# Binder substitutions against a Schistosoma SCP domain-containing protein

Target, an SCP domain-containing protein from Schistosoma: MYSNLLCLTCKLFILLFFHEDVYCNKDLNKNSRKLLALHRKYRQDLVDCKVNGQPPAEYMSKLKWNYDLAQQAQSLASYCILRQGKPRSKKFTWVGQNIAFFSTINSAVDAWFNEHKLYNYSVNNCPECVHYKQMVWAKTTDIGCGVANCQRYGLSVVCYYGPGGNWINEKPYKVKPHNLCPIVQSIPEDRFQTNRVHTRNGQKSINQREKKGVKYRPK

Starting minibinder: MPNVTKEELLQDFRDFVKEHLSDMKKIAKKMKSGADKDEIDADINYLINQARQKLLMFRRFLKKFQ

Structure prediction before any mutation:
Amino acid sequence: MYSNLLCLTCKLFILLFFHEDVYCNKDLNKNSRKLLALHRKYRQDLVDCKVNGQPPAEYMSKLKWNYDLAQQAQSLASYCILRQGKPRSKKFTWVGQNIAFFSTINSAVDAWFNEHKLYNYSVNNCPECVHYKQMVWAKTTDIGCGVANCQRYGLSVVCYYGPGGNWINEKPYKVKPHNLCPIVQSIPEDRFQTNRVHTRNGQKSINQREKKGVKYRPK
Amino acid sequence: MPNVTKEELLQDFRDFVKEHLSDMKKIAKKMKSGADKDEIDADINYLINQARQKLLMFRRFLKKFQ
């Protein structure tokens, strides 16, 4: 209610004095703010080297809320059924989607993101990781989500992404060159290389070659 | 956690198969009419990913009936 009034007031003021388009900021509802913030956090966590077992991202577009995508996502969520959507966009030829039924928004987004535990960046091919790969698709710029209370089914959470990701044979993001993750300082022994690992880059253990990230194909 | 019945899950899956087959027929028409090969490959790629998501969702809900 108030945001519509404030937007109208802004338009009237600008039209009277400047004869230009009026841009009013629309407030996101609580669910939309949470979904946007969780996606932005997880994407930033990859940039900040905070996702164990995944290489850090060089760059992630800062996601913007897309009201057209959100409206379509809300429409699908309100059906309360197990159904893939076919979103349309004048802005994006391809629109990605993540769909979940969970008790909370946080559990839905966490379930999508935790697919990173199965994902091996070097191999890339991971049919069970498509939700994670879409969440962290660096070229995606826009997100719009909808949430519906589906009673005995829980919350239906639907997110649309533009431009969509998960192109076969394409990786979700570029890796930072040269392991530029933050380094724990060890100044007093700068002249000697210690056997202790004080560097966090590349998740090194002096005596460990790591394991491959993907060892997966459960029966 | 959804409380979908087995019958609801099966009907939803049948509806998906019908829709997916229709989408495959549209790709076949594009191929016959000489549409660009890169466009057809992109359509196939997208359809494969949609099917993977649907099958994984279906399998996840089936485990609830064991």

All structures and binding changes described here are computational predictions, not experimental observations.

## 1. N3F+V4M+D23Q

Predicted binding with N3F+V4M+D23Q worsens. In the starting design, N3 hydrogen-bonds to target R152, V4 rests against target Y153, and D23 forms a salt bridge with target K86. Glutamine lacks the charge for that bridge, but the variant's pose is uncertain and no single cause emerges.

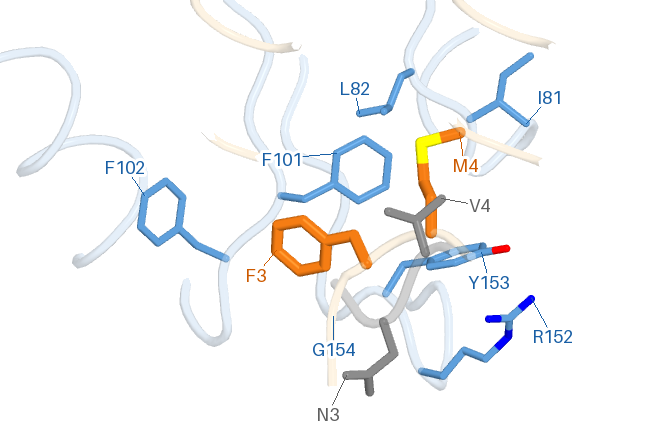
N3F+V4M overlaid on the earlier pose near target F101, R152 and Y153, with old side chains gray, new ones orange and target residues blue. Here and below, any dashes link polar atoms that lie close in one sampled model; the description keeps to bonds found in a majority of the models.

## 2. M1Y+T5R+D23N

The binder carrying M1Y+T5R+D23N is predicted to underperform the current lead, still the starting design. M1 and T5, in the N-terminal loop, only graze the target. Neutralizing D23 may again contribute, although no reliable pose confirms this.

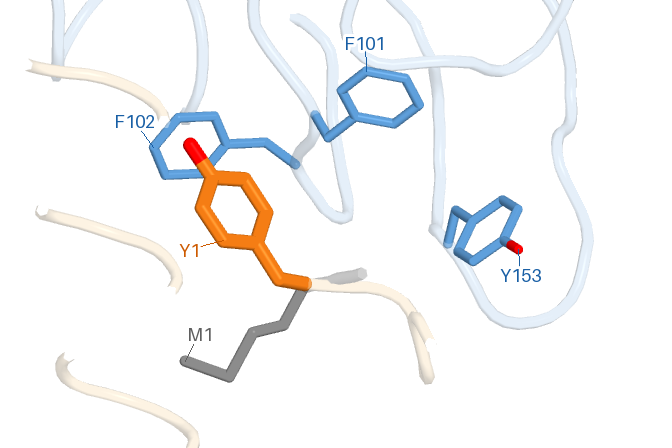
M1Y overlaid on the earlier pose near target F101, F102 and Y153.

## 3. N45D

If N45D is made, binding is expected to be poorer. N45, in helix 2, lies against target W167. The new contacts are unresolved, but aspartate plausibly suffers from placing a charge beside an aromatic surface.

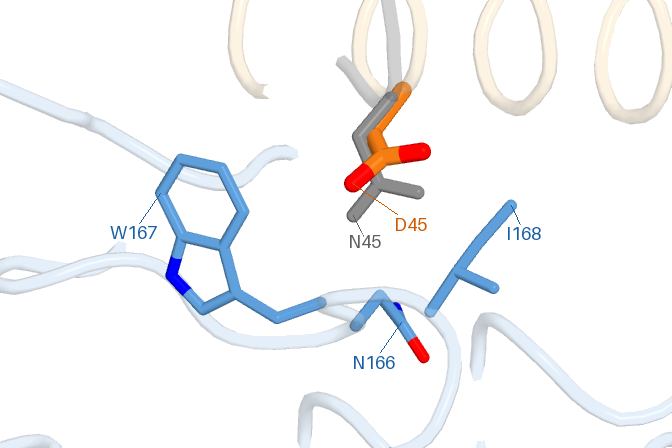
N45D overlaid on the earlier pose near target N166, W167 and I168.

## 4. M1S+P2F

Predicted binding with M1S+P2F holds about level, and the lead is kept. P2 contacts target F101 and Y153. Phenylalanine could suit these aromatic neighbors, but its placement is uncertain and the pair brings no clear gain.

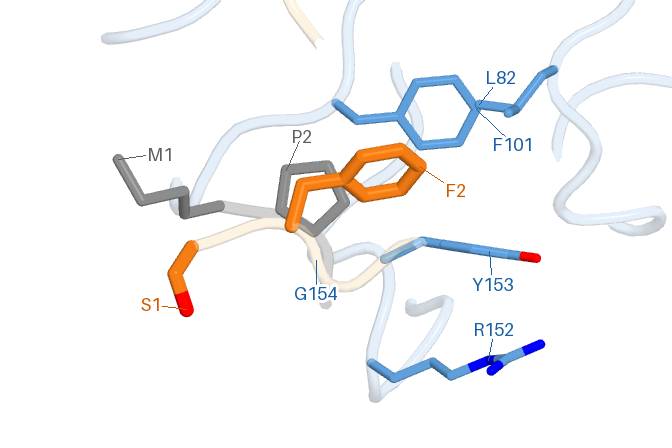
M1S+P2F near target F101, R152 and Y153.

## 5. D12W+Y46T+R60F

The D12W+Y46T+R60F variant is predicted to bind less well than the lead. D12 meets target L82, Y46 meets target W94, and R60 skims target F102. Threonine may offer too little surface to replace tyrosine, though the substitutions are not separated and the pose is unreliable.

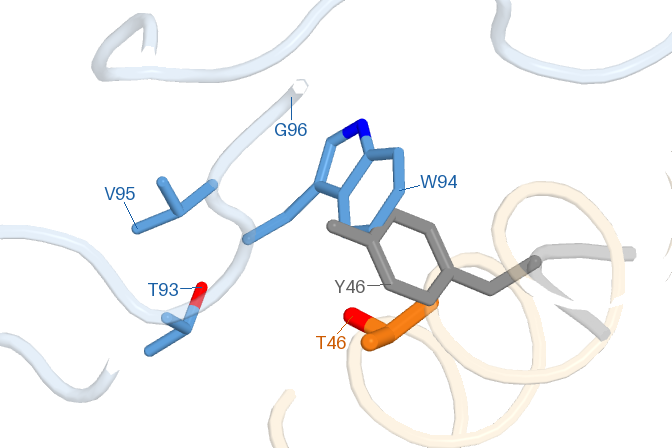
Y46T near target T93, W94 and V95.

## 6. E19L+A42Q

With E19L+A42Q, binding is expected to be poorer. Leucine cannot keep the salt bridge from E19, in helix 1, to target K86, and glutamine adds bulk where A42 brushes target W94 and W167. Either could matter, as the complex is poorly defined.

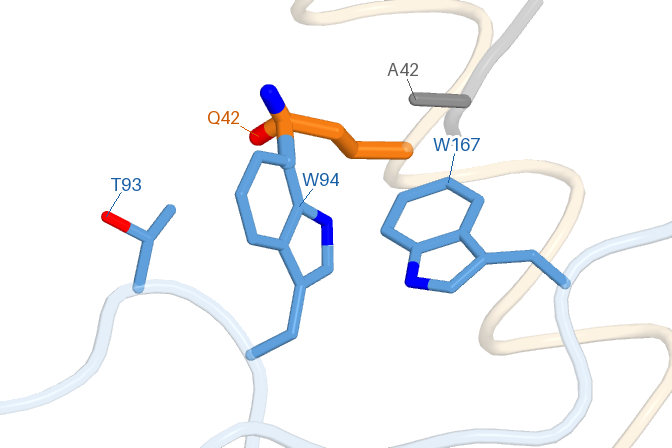
A42Q near target T93, W94 and W167.

## 7. N45I+F61D

Modelled binding with N45I+F61D worsens. Besides replacing the asparagine next to target W167, this variant puts a charge where F61 covers hydrophobic target L82 and F101. That mismatch is plausibly costly, although the new contacts are unknown.

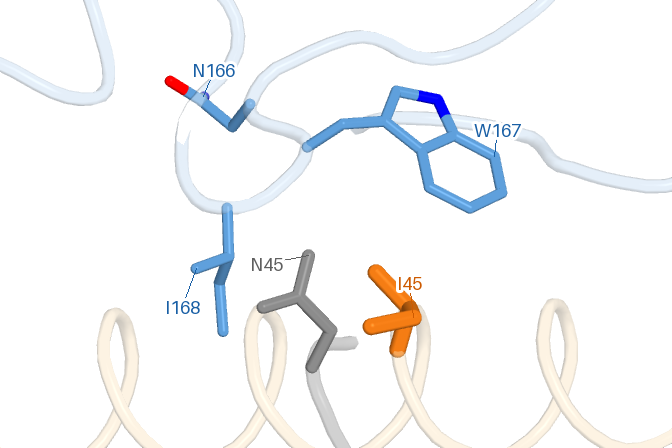
N45I near target N166, W167 and I168.

## 8. N45K

The binder carrying N45K is predicted to underperform the lead. No dependable pose emerges. Since both charges fare poorly beside target W167, the site may prefer a small, neutral amide.

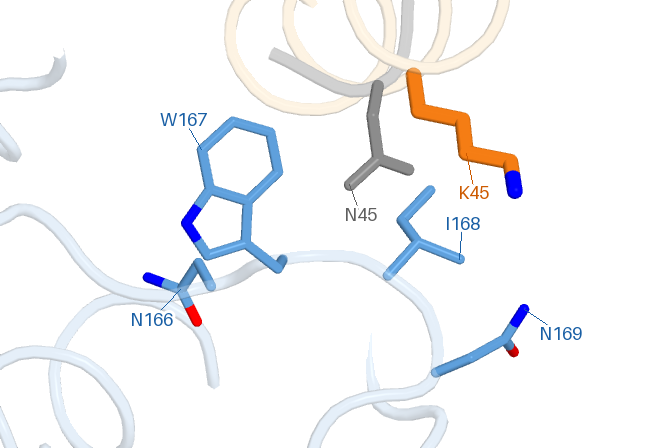
N45K overlaid on the earlier pose near target N166, W167 and I168.

## 9. D23Y+A42V+N45V

If D23Y+A42V+N45V is introduced, predicted binding is weaker. Tyrosine forfeits the charge pairing with target K86, while the valines bring helix-disfavoring branched side chains near target W167. The uncertain structure cannot distinguish these effects.

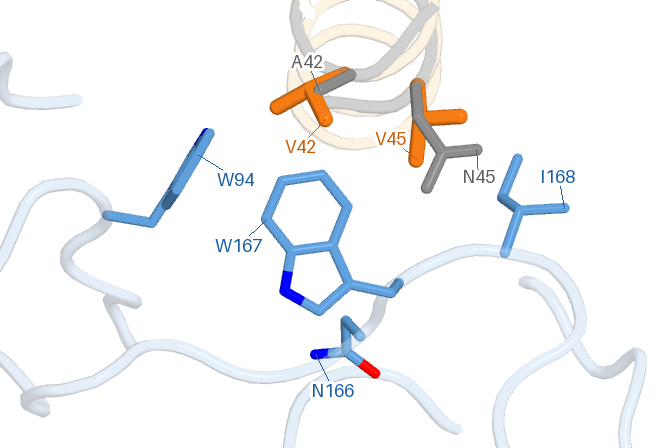
A42V+N45V overlaid on the earlier pose near target W94, N166 and W167.

## 10. N45L+L56M+F61E

Computed binding with N45L+L56M+F61E declines. L56 originally contacts target P127 and E128, and methionine is a conservative replacement. Losing the N45 amide or acidifying position 61 seems a likelier cause, but the pose is unresolved.

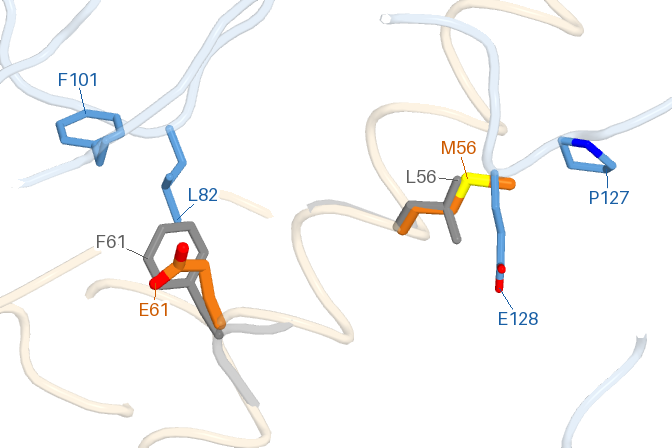
L56M+F61E overlaid on the earlier pose near target L82, F101, P127 and E128.

## 11. N45Q+K54R

The N45Q+K54R variant is predicted to fall short of the lead. Both substitutions lengthen a side chain while keeping its character, one beside target W167 and the other where K54 hydrogen-bonds to the target L82 backbone. Reach may matter, although no trustworthy structure shows how.

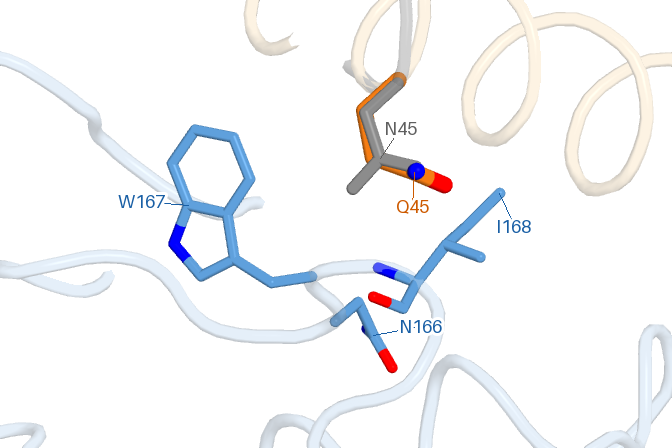
N45Q overlaid on the earlier pose near target N166, W167 and I168.

## 12. N49L

If N49L is made, binding is expected to be better. N49, in helix 2, hydrogen-bonds to the target N166 backbone, whereas leucine nestles against target W94 and N166. Binder N45 now bonds to that backbone, while Q53 loses its bond to the target Q97 backbone. The gain probably comes from added hydrophobic contact, with a neighbor covering the polar role. This variant becomes the current lead.

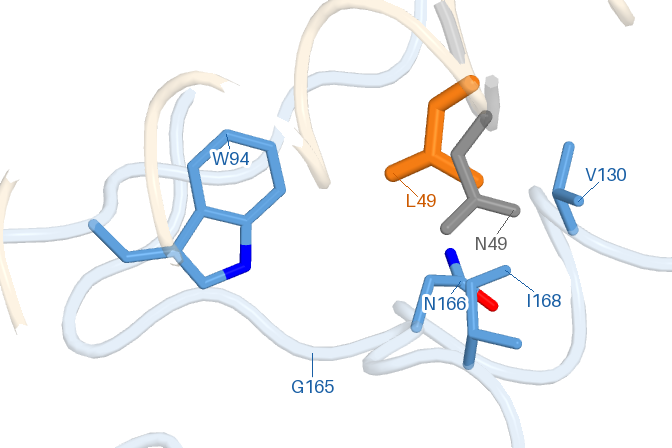
N49L near target W94, V130 and N166.

## 13. D23T

Predicted binding with D23T worsens. The variant cannot be placed reliably, but this isolated substitution suggests that the salt bridge to target K86 helps, consistent with every earlier neutral replacement of D23.

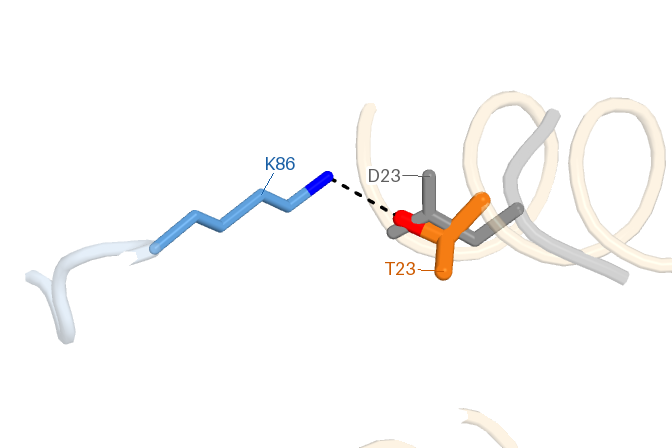
D23T near target K86.

## 14. P2W+D41W

The binder carrying P2W+D41W is predicted to underperform the lead. P2 adjoins target F101 and Y153, and D41 scarcely reaches target W167. Tryptophan might complement either site, and the ill-defined pose leaves the decline unexplained.

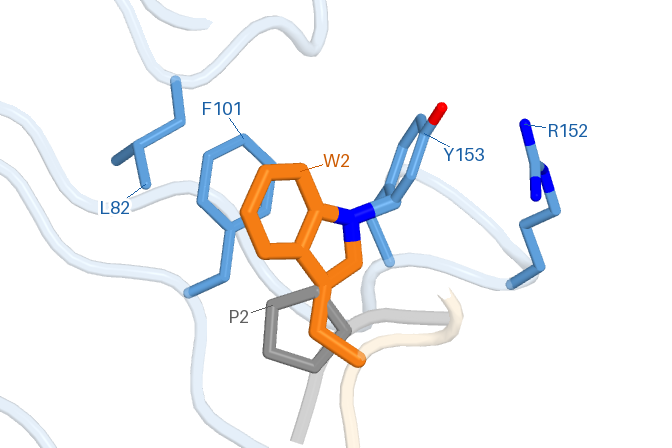
P2W near target L82, F101 and Y153.

## 15. D41R+R52P

With D41R+R52P, binding is expected to be better. Unlike aspartate, R41 lies along target W167 and forms a salt bridge with target E170. P52 gives up most of arginine's contact with target P127. Binder A42 gains contact with target T93, and N45 loses a bond to the target I168 backbone. Because proline tends to strain helices, R41 is the likelier benefit, though it is not tested alone. Both substitutions enter the lead.

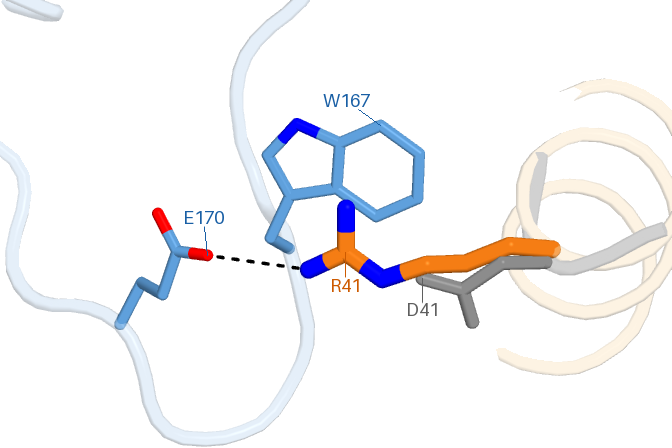
D41R near target W167 and E170.

## 16. Y46F+Q50D

Predicted binding with Y46F+Q50D worsens sharply. F46 retains tyrosine's contacts with target Q84, K86 and W94 but lacks its hydroxyl. D50 engages target Q84 more closely than glutamine does, including a backbone hydrogen bond. Binder M1 leaves target L82, F101 and Y153, while N3 and V4 pair with the target backbone at Q151 and R152. These contacts do not readily explain so large a drop.

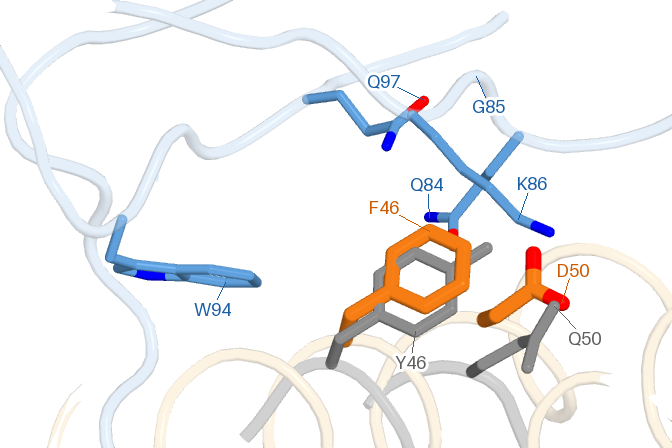
Y46F+Q50D near target Q84, K86 and W94.

## 17. K54R

The binder carrying K54R is predicted to underperform the lead. Arginine rests against target R83 and I99 but loses lysine's hydrogen bond to the target L82 backbone, which may account for the decline. The binder's N-terminus rearranges as in the preceding variant.

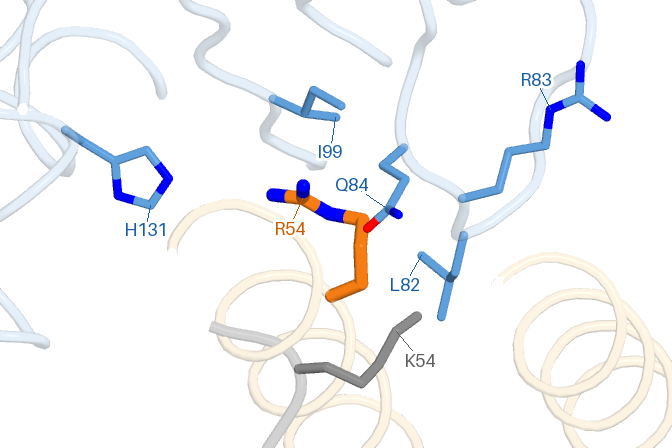
K54R near target L82, R83 and I99.

## 18. Q50D+P52A+K54R

If Q50D+P52A+K54R is introduced, binding is expected to be far better, and the pose shifts. D50 hydrogen-bonds to the target Q84 backbone, and A52 contacts target V130. R54 now keeps the bond to the target L82 backbone while lying against target L82 and R83. The N-terminal rearrangement recurs, so it does not set this variant apart.

Q50D and K54R each appear in earlier, poorer variants. Replacing proline with helix-favoring alanine may let helix 2 seat them properly, but P52A is not isolated. All three substitutions are carried forward.

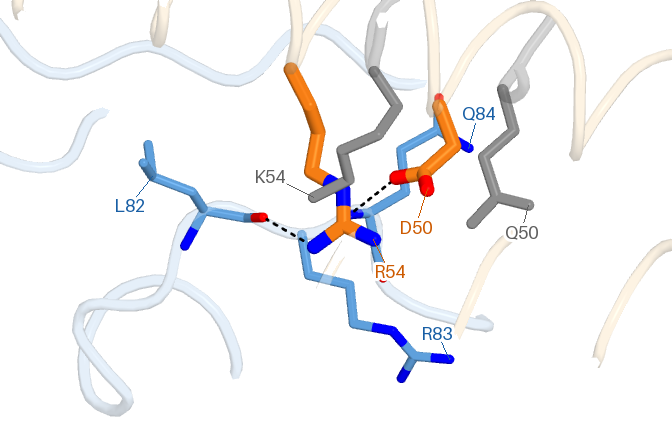
Q50D+K54R near target L82, R83 and Q84.

## Final design and target preferences

The best design carries D41R+N49L+Q50D+R52A+K54R relative to the start and is predicted to bind far better, with a confidently modelled interface.

Final sequence: MPNVTKEELLQDFRDFVKEHLSDMKKIAKKMKSGADKDEIRADINYLILDAAQRLLMFRRFLKKFQ

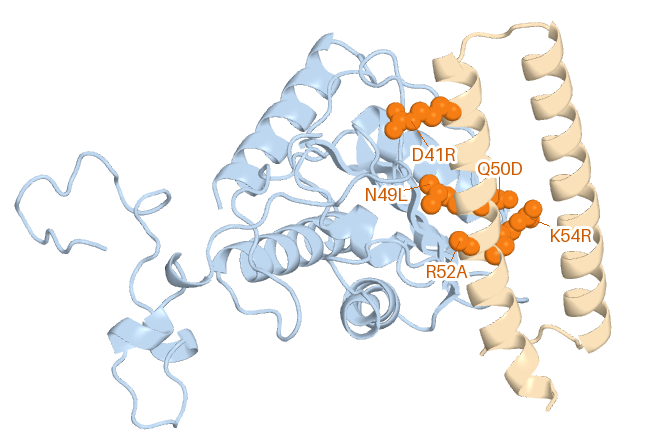
The final complex, with the target pale blue, the binder pale orange and side chains that differ from the start as orange spheres.

The predictions favor an interface carried mainly by helix 2. Hydrophobic L49 sits against target W94 and V130, while M57 and F61 cover the patch around target F101. Arginine suits position 41, where it reaches target W167 and E170.

Polar side chains satisfy exposed target backbone: N45 bonds to target N166, Y46 to target Q84 and G85, and Q53 to target Q97 and I99. D50 and R54 add bonds to target Q84 and L82, but are favored only in combination with a small alanine at 52. Elsewhere, binder N3 and V4 pair with the target backbone around R152, and acidic E8, D12 and E19 meet target R152 or R83.

The predictions argue against replacing N45 and against neutralizing D23, although D23's salt bridge is not evident in the final pose. More tentatively, since the evidence comes from combined substitutions, they favor keeping tyrosine at 46, avoiding acids at 61 and choosing alanine over proline at 52.